# Mutational analysis of a nanobody designed against a Letharia CENP-V/GFA protein

The binder covers a surface made mostly of loops on a CENP-V/GFA domain-containing protein from Letharia. This surface is rich in proline and alanine, and it offers small nonpolar side chains and exposed backbone.

Target sequence, possibly a single domain of the protein: MPPPTTITGGCLCGAIRYELNLGGPSGWPPKTHTCQCTQCRKRSGALLTAWIDTAPSRLLWSSPAVPAKTASPADLPAFAEYSASPGRHRGFCATCGSPLTWRSEGSAGELEVATGSVDGEVLGGEAGAALGRASAGHYWCGNRIEGVTDLEAGRRFEAGEGSGEVGGGGRG

Starting nanobody (VHH): QVQLQESGGGLVQAGGSLRLSCAASGNLTINAIFGWYRQAPGKEREFVAGIYLTRAKYADSVKGRFTISRDNAKNTVYLQMNSLKPEDTAVYYCAAYEPTTMEAYWGQGTQVTVSS

A model of the two together, with the target as the first chain:
Amino acid sequence: MPPPTTITGGCLCGAIRYELNLGGPSGWPPKTHTCQCTQCRKRSGALLTAWIDTAPSRLLWSSPAVPAKTASPADLPAFAEYSASPGRHRGFCATCGSPLTWRSEGSAGELEVATGSVDGEVLGGEAGAALGRASAGHYWCGNRIEGVTDLEAGRRFEAGEGSGEVGGGGRG
Amino acid sequence: QVQLQESGGGLVQAGGSLRLSCAASGNLTINAIFGWYRQAPGKEREFVAGIYLTRAKYADSVKGRFTISRDNAKNTVYLQMNSLKPEDTAVYYCAAYEPTTMEAYWGQGTQVTVSS
């Protein structure tokens, strides 16, 4: 099968939809990571969160009541952001609560999209394994829950990007 | 079942004001998301304003001149259009999205004509 060139997703209630353009077959798979910092846990309710590393320019957003696609999710009435720390914004659907994005004002060309917001038919196929591998590593492993959130293979970092790497797992 | 009925369109001089109404009938919940869209001759339909509960969003071309509001008791959404320009001439459509059923609804449109 040819590699996908787009990934579709959205919130639980359908009010926010997106299409992630991978820029051709060479863009598959996108880089992904996991995070288990306190903010990610409290915002999502999950012990381990997964993210697709991408850019705002790769995304087109829509809603069933907004037929034209937009480059900015802020144009959609249901899209809201919460800032737990200055200059960092967590996007979500204000209607159903679904977490969707993370971004930093200091990195305007970068955007993280919650992997769990990808459509189930995409995640259920061959693409799901590639999207779940955390090719960019596991972050905030200083918060790991031993035997629970430390079972996946890959590089592990004590805290955020640029932090010290911790002992890797062959638990893979 | 759900029907949207626009009213309030018409002919107005540049600099004038109009207020559009969109009355919704049928089973919409308080979580319905409403929007106003417009289509000028020869152009694609474009977003004007949207509202979810008290959250309002506006296209840049209308910010500061148009105000969307919602009366939940009347199940009606309004678009107050001030400082109208000839470029605002279009058919204005009301739309609603109901998250519980995942259904979108559109009104038939109302003409707004701004003469110079």

Numbering is sequential along each chain and follows no antibody scheme. The site takes in target residues 12–15, 63–67, much of 74–80, and 94–95. All structures and changes in binding described here are computed, not measured. Each trial mutates the template, meaning the best design so far, and is compared with it.

## 1. K57S + P99I

Binder Lys57, in CDR2, hydrogen bonds to the backbone of target Ala74, Leu76 and Phe79 and rests against Pro77. Binder Pro99, in CDR3, lies on target Cys13 and Thr95.

The pair lowers the predicted affinity, and the template is retained. The variant has no reliable modelled pose. Serine is probably too short to reach the backbone that lysine engages, and losing proline may loosen CDR3, but these effects cannot be separated.

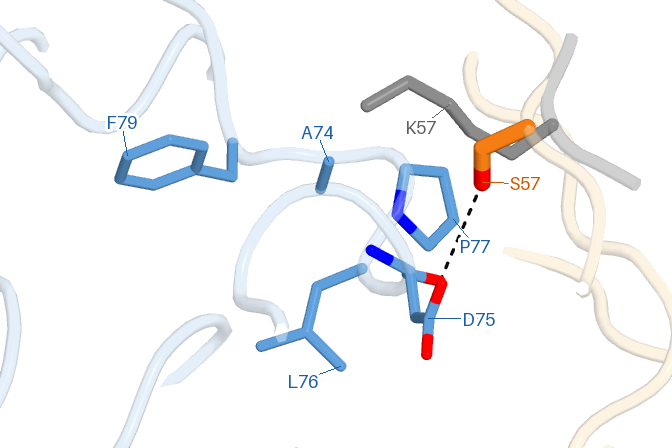
K57S beside target Ala74, Asp75, Leu76, Pro77 and Phe79, with the old side chain gray, the new one orange and target residues blue. These views use one predicted model apiece and draw its polar contacts as dashes; the text goes by what most predictions agree on, which may be fewer bonds.

## 2. Y52N + Y97D

Binder Tyr52, in CDR2, covers target Pro77, Ala94 and Thr95. Binder Tyr97, in CDR3, hydrogen bonds to the target's Cys13 backbone and lies across Gly14, Ala15 and Pro64.

Placed in the template, these mutations shift predicted binding unfavorably and are dropped. No dependable pose emerges. Both replace an aromatic ring with a small polar group, which plausibly leaves nonpolar target surface uncovered.

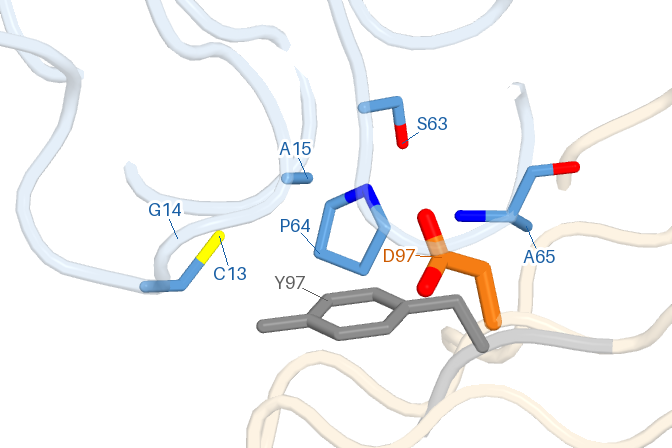
Y97D, with the variant laid onto the template's pose, near target Cys13, Gly14, Ala15, Pro64 and Ala65.

## 3. L28I

Binder Leu28, in CDR1, makes no sustained contact with the target.

The mutation leaves predicted affinity about the same, so the template stands. The variant's pose is uncertain, but a neutral outcome is consistent with exchanging similar side chains away from the interface.

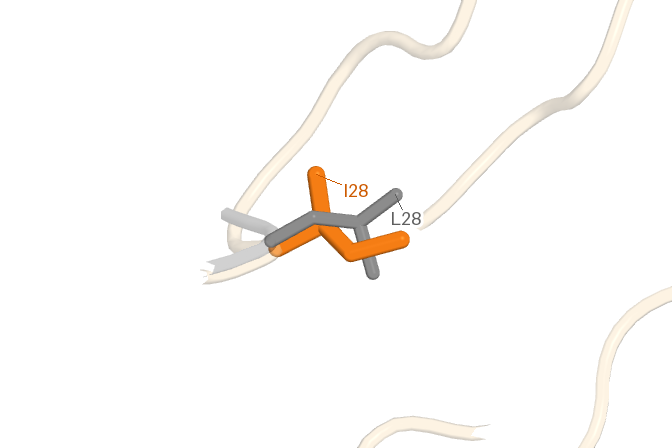
L28I, with no target residue close enough to be drawn.

## 4. I33Y + Y52L

Binder Ile33, in CDR1, touches only target Pro77, while binder Tyr52 covers Pro77, Ala94 and Thr95.

For binding the target, the combination is predicted to be beneficial, and it becomes the template. Tyr33 keeps the Pro77 contact, extends to target Ala15 and hydrogen bonds to the Pro64 backbone. Leu52 sits on target Ala78 and Ala94. Elsewhere, binder Ala104 picks up target Ala65 as binder Tyr37 loses it.

Tyrosine appears to bridge separate target loops, and the smaller residue at 52 may make room for it. This trial cannot divide the credit between them.

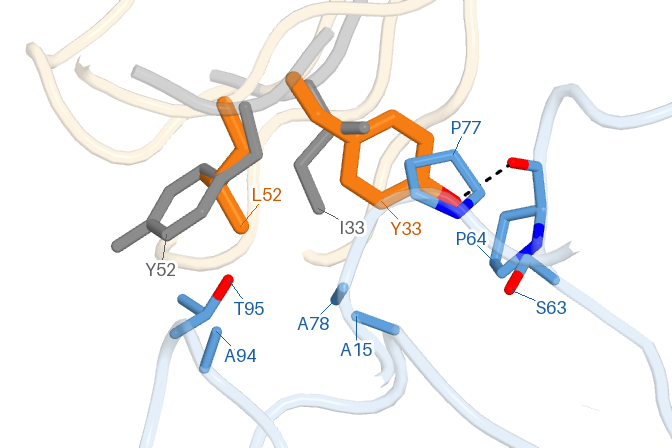
I33Y + Y52L among target Ala15, Pro64, Pro77, Ala78, Ala94 and Thr95.

## 5. K57R

Binder Lys57 bonds to the backbone of target Ala74, Leu76 and Phe79, alongside Pro77.

With arginine installed, the nanobody is expected to be a far inferior binder, and lysine stays. The variant cannot be placed with confidence. Since the charge is conserved, shape is the likely cause: lysine's compact ammonium group can sit among converging carbonyl oxygens, where a broad, flat guanidinium group may not fit.

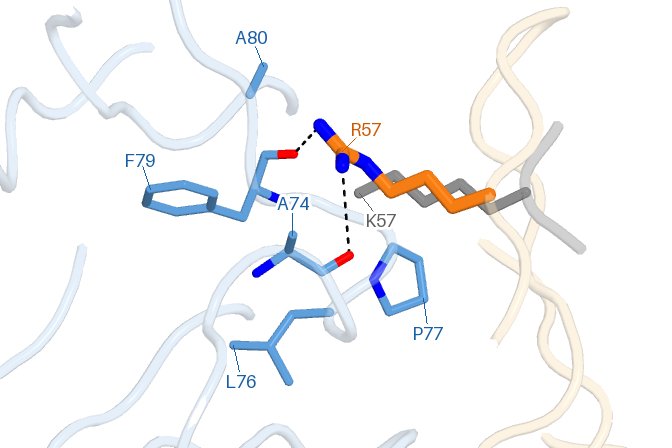
K57R near target Ala74, Leu76, Pro77, Phe79 and Ala80.

## 6. L52M + Y97W

Binder Leu52 contacts target Ala78 and Ala94. Binder Tyr97 bonds to the target's Cys13 backbone and covers Gly14, Ala15 and Pro64.

Benchmarked against the template, this variant ranks far lower for predicted binding and is set aside. Its pose is unresolved. Tryptophan is bulkier than tyrosine and lacks its hydroxyl, while methionine is more flexible than leucine. Either change could be responsible.

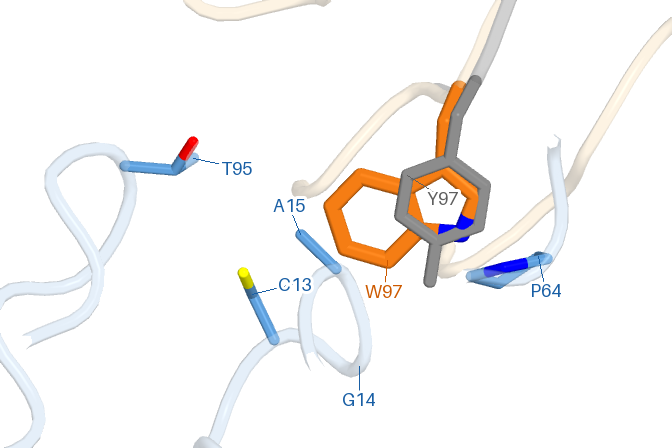
Y97W near target Cys13, Gly14, Ala15, Pro64 and Thr95.

## 7. M102R

Binder Met102, in CDR3, leans on target Cys13.

Predicted affinity improves with M102R, which enters the template. Arg102 still touches Cys13 and adds a hydrogen bond to the backbone of target Leu12. Arginine probably suits this spot because it is long, like methionine, but ends in hydrogen bond donors that can meet an exposed carbonyl.

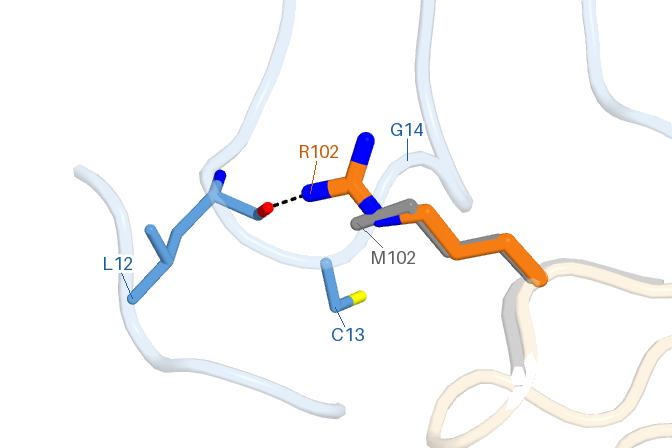
M102R beside target Leu12, Cys13 and Gly14.

## 8. Y33F + A104N

Binder Tyr33 spans target Ala15 and Pro77 and bonds to the Pro64 backbone. Binder Ala104, in CDR3, fits against target Pro64 and Ala65.

Together, the mutations shift predicted binding sharply for the worse, and neither is kept. No trustworthy pose is obtained. Phenylalanine lacks the hydroxyl that presumably bonds to Pro64, and asparagine brings a larger, polar group to a close nonpolar contact. Both could contribute.

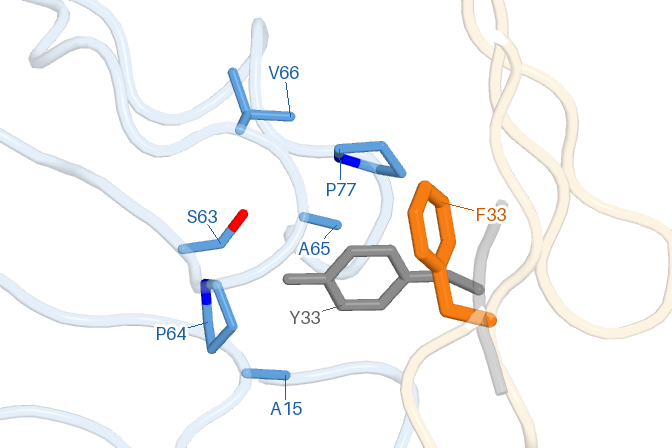
Y33F near target Ala15, Ser63, Pro64, Ala65, Val66 and Pro77.

## 9. L52Y

Binder Leu52 rests on target Ala78 in the current template. The mutation restores the starting residue.

L52Y severely compromises predicted affinity, so leucine remains. The model gives no firm pose. Tyr52 previously occupied part of target Pro77, which binder Tyr33 now covers, so the rings may compete for space. Leucine is thus preferred here, at least alongside Tyr33.

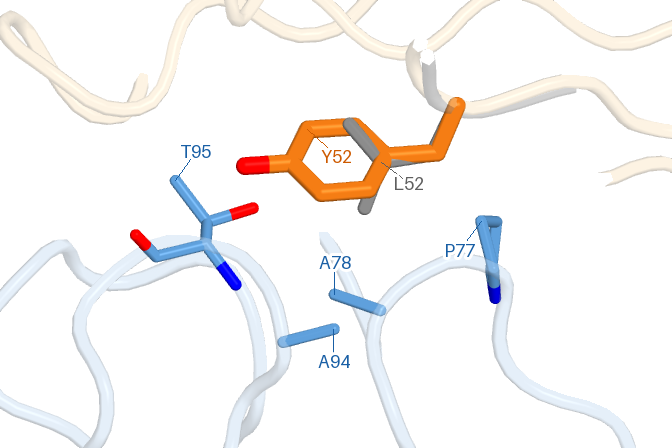
L52Y, with the variant laid onto the template's pose, near target Pro77, Ala78, Ala94 and Thr95.

## 10. Y33I + R55L

Binder Tyr33 links target Ala15, Pro64 and Pro77. Binder Arg55, in CDR2, only grazes target Phe79, Ala80 and Ala94.

The pair is predicted to be strongly detrimental to binding and is discarded. The variant's placement is uncertain. Isoleucine cannot supply the side-chain hydrogen bond to Pro64, and in the starting design it reached only Pro77. That is a likely cost, although R55L may add its own.

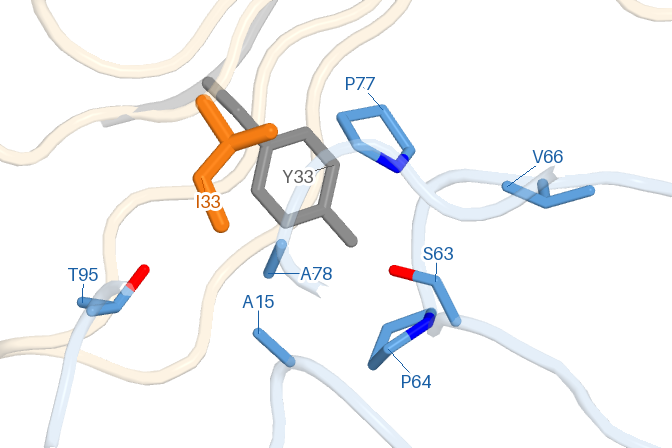
Y33I near target Ala15, Pro64, Val66, Pro77, Ala78 and Thr95.

## 11. G50S + A56T

Binder Gly50 and Ala56, both in CDR2, have no persistent contact with the target.

With both mutations installed, the design is expected to be a far superior binder, and it becomes the template. Ser50 now meets target Pro77, and binder Arg55 settles against target Ala94. Thr56 still makes no lasting contact.

Serine may fill a small gap beside Pro77, and either substitution could steady CDR2. The modest new contacts do not fully explain so large a gain, and neither mutation is tested alone.

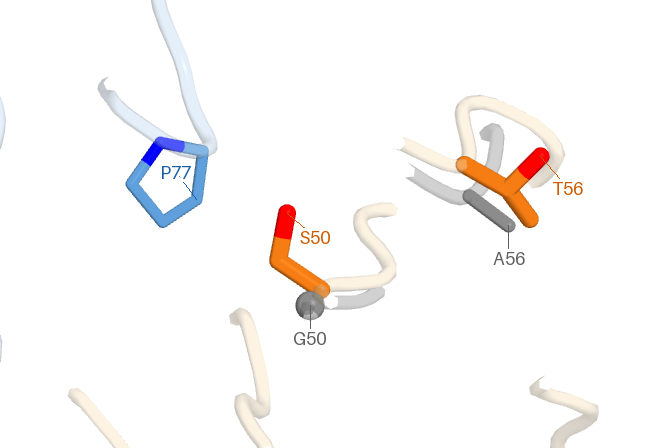
G50S + A56T, shown with target Pro77.

## 12. R102I

Binder Arg102 hydrogen bonds to the backbone of target Leu12.

The isoleucine variant ranks below the template for predicted binding, so arginine is kept. Ile102 makes no stable contact with the target. Like the original methionine, it has no side-chain donor, which supports the inference that the backbone bond is what favors arginine.

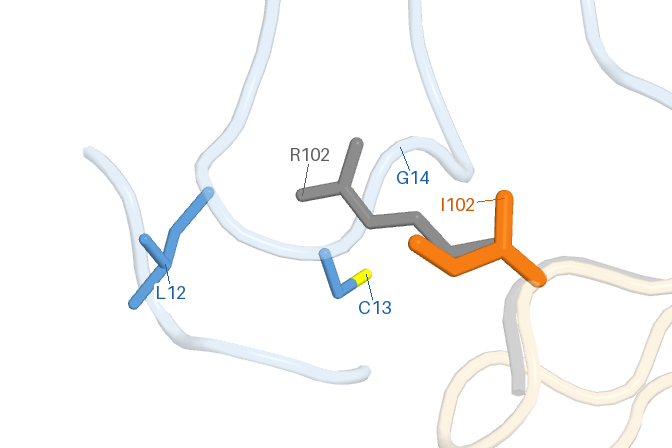
R102I beside target Leu12, Cys13 and Gly14.

## 13. Y33V

Binder Tyr33 lies against target Ala15 and Pro77 and bonds to the Pro64 backbone.

Predicted affinity falls steeply, and the template is unchanged. Val33 retains only Pro77. Binder Leu52 gains target Thr95, but binder Asn31 loses that residue, and binder Lys57 no longer packs against target Leu76. Valine seems too short to bridge the loops, and the disturbance appears to spread to other contacts.

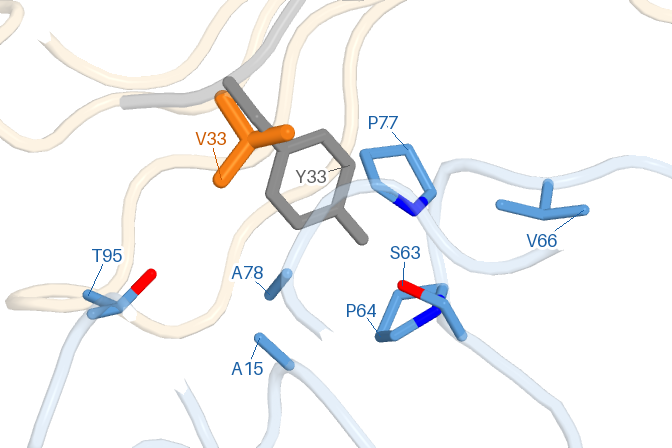
Y33V near target Ala15, Pro64, Val66, Pro77, Ala78 and Thr95.

## 14. Y33F + Y97M

Binder Tyr33 bonds to the backbone of target Pro64 and touches Ala15 and Pro77. Binder Tyr97 bonds to the backbone of target Cys13 and covers Gly14, Ala15 and Pro64.

These mutations cause a large unfavorable shift in predicted binding and are not adopted. No reliable pose results. Both replacements are hydrophobic but lack a hydroxyl, suggesting that nonpolar bulk alone is insufficient at one or both positions.

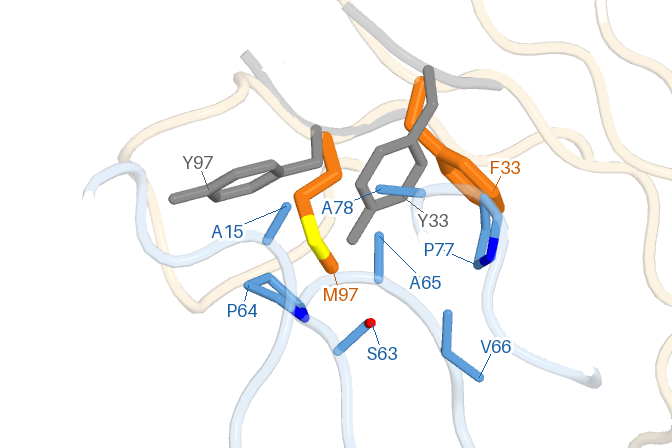
Y33F + Y97M, with the variant laid onto the template's pose, near target Ala15, Pro64, Ala65, Val66 and Pro77.

## 15. Y33H

Binder Tyr33 joins target Ala15 and Pro77 to its hydrogen bond with the Pro64 backbone.

Y33H greatly weakens predicted affinity, and tyrosine stays. His33 hydrogen bonds to target Thr95 instead and gives up the tyrosine's contacts. Binder Asn31 loses target Thr95, and binder Trp106 loses target Ala65. A shorter, more polar ring evidently finds another partner without replacing the bridge.

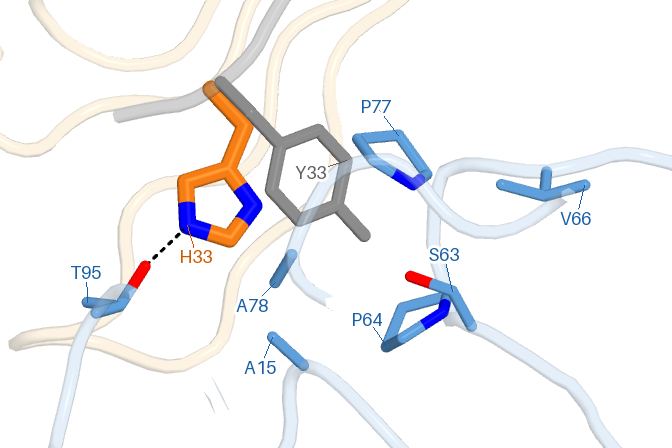
Y33H near target Ala15, Pro64, Val66, Pro77, Ala78 and Thr95.

## 16. Y33W + A95I

Binder Tyr33 contacts target Ala15, Pro64 and Pro77. Binder Ala95, at the base of CDR3, touches target Ala65.

The combination is predicted to be highly detrimental to binding, and the template is retained. Trp33 lies on target Ala65, Val66 and Pro77, without the Ala15 contact or the Pro64 bond. Ile95 still touches Ala65. Binder Arg102 gains a bond to the target's Cys13 backbone, while binder Asn31 loses target Thr95.

The indole probably cannot reproduce tyrosine's geometry, though added bulk at 95 may also matter.

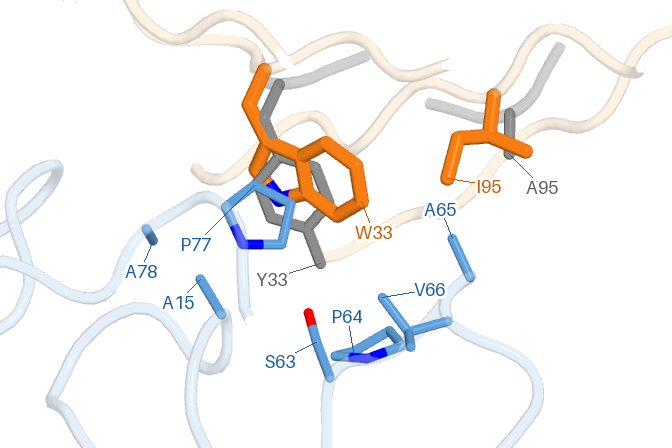
Y33W + A95I near target Ala15, Pro64, Ala65, Val66, Pro77 and Ala78.

## Final design and interface requirements

The best design comes from trial 11 and carries I33Y + G50S + Y52L + A56T + M102R. Its interface is modelled with confidence, and its predicted binding is far better than that of the starting nanobody.

Final sequence: QVQLQESGGGLVQAGGSLRLSCAASGNLTINAYFGWYRQAPGKEREFVASILLTRTKYADSVKGRFTISRDNAKNTVYLQMNSLKPEDTAVYYCAAYEPTTREAYWGQGTQVTVSS

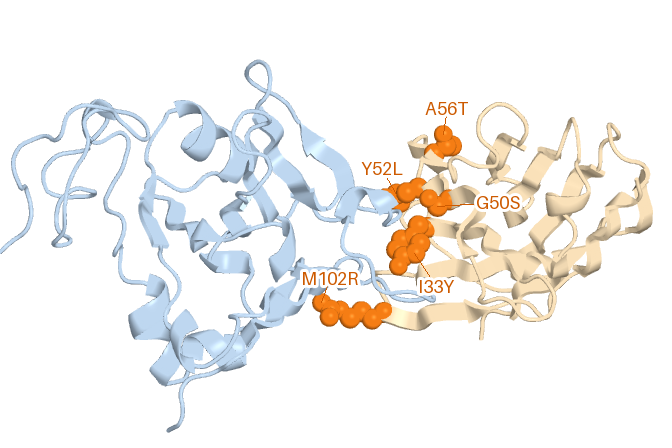
The final complex, with the target pale blue, the binder pale orange and the side chains that differ from the start as orange spheres.

The predictions favor a binder that hydrogen bonds to this target's exposed backbone while covering its prolines and alanines. Binder Tyr33 does both, bonding to target Pro64 and spanning Ala15 and Pro77. Tyr97 plays a similar role at target Cys13, although it was only replaced alongside other mutations. Position 57 favors lysine for the backbone of target Ala74, Leu76 and Phe79, and position 102 favors a long donor, arginine, for Leu12.

Around these anchors, the predictions favor modest side chains: binder Leu52 on target Ala78 and Ala94, and Ser50 beside target Pro77, together with Thr56. Binder Pro99 covers target Cys13 and Thr95, while Ala95, Ala104 and the framework residues Tyr37, Arg45 and Trp106 line the target's Pro64–Pro67 loop.

The clearest changes to avoid are shortening Tyr33, pairing it with tyrosine at 52, exchanging Lys57 for arginine and placing a nonpolar residue at 102.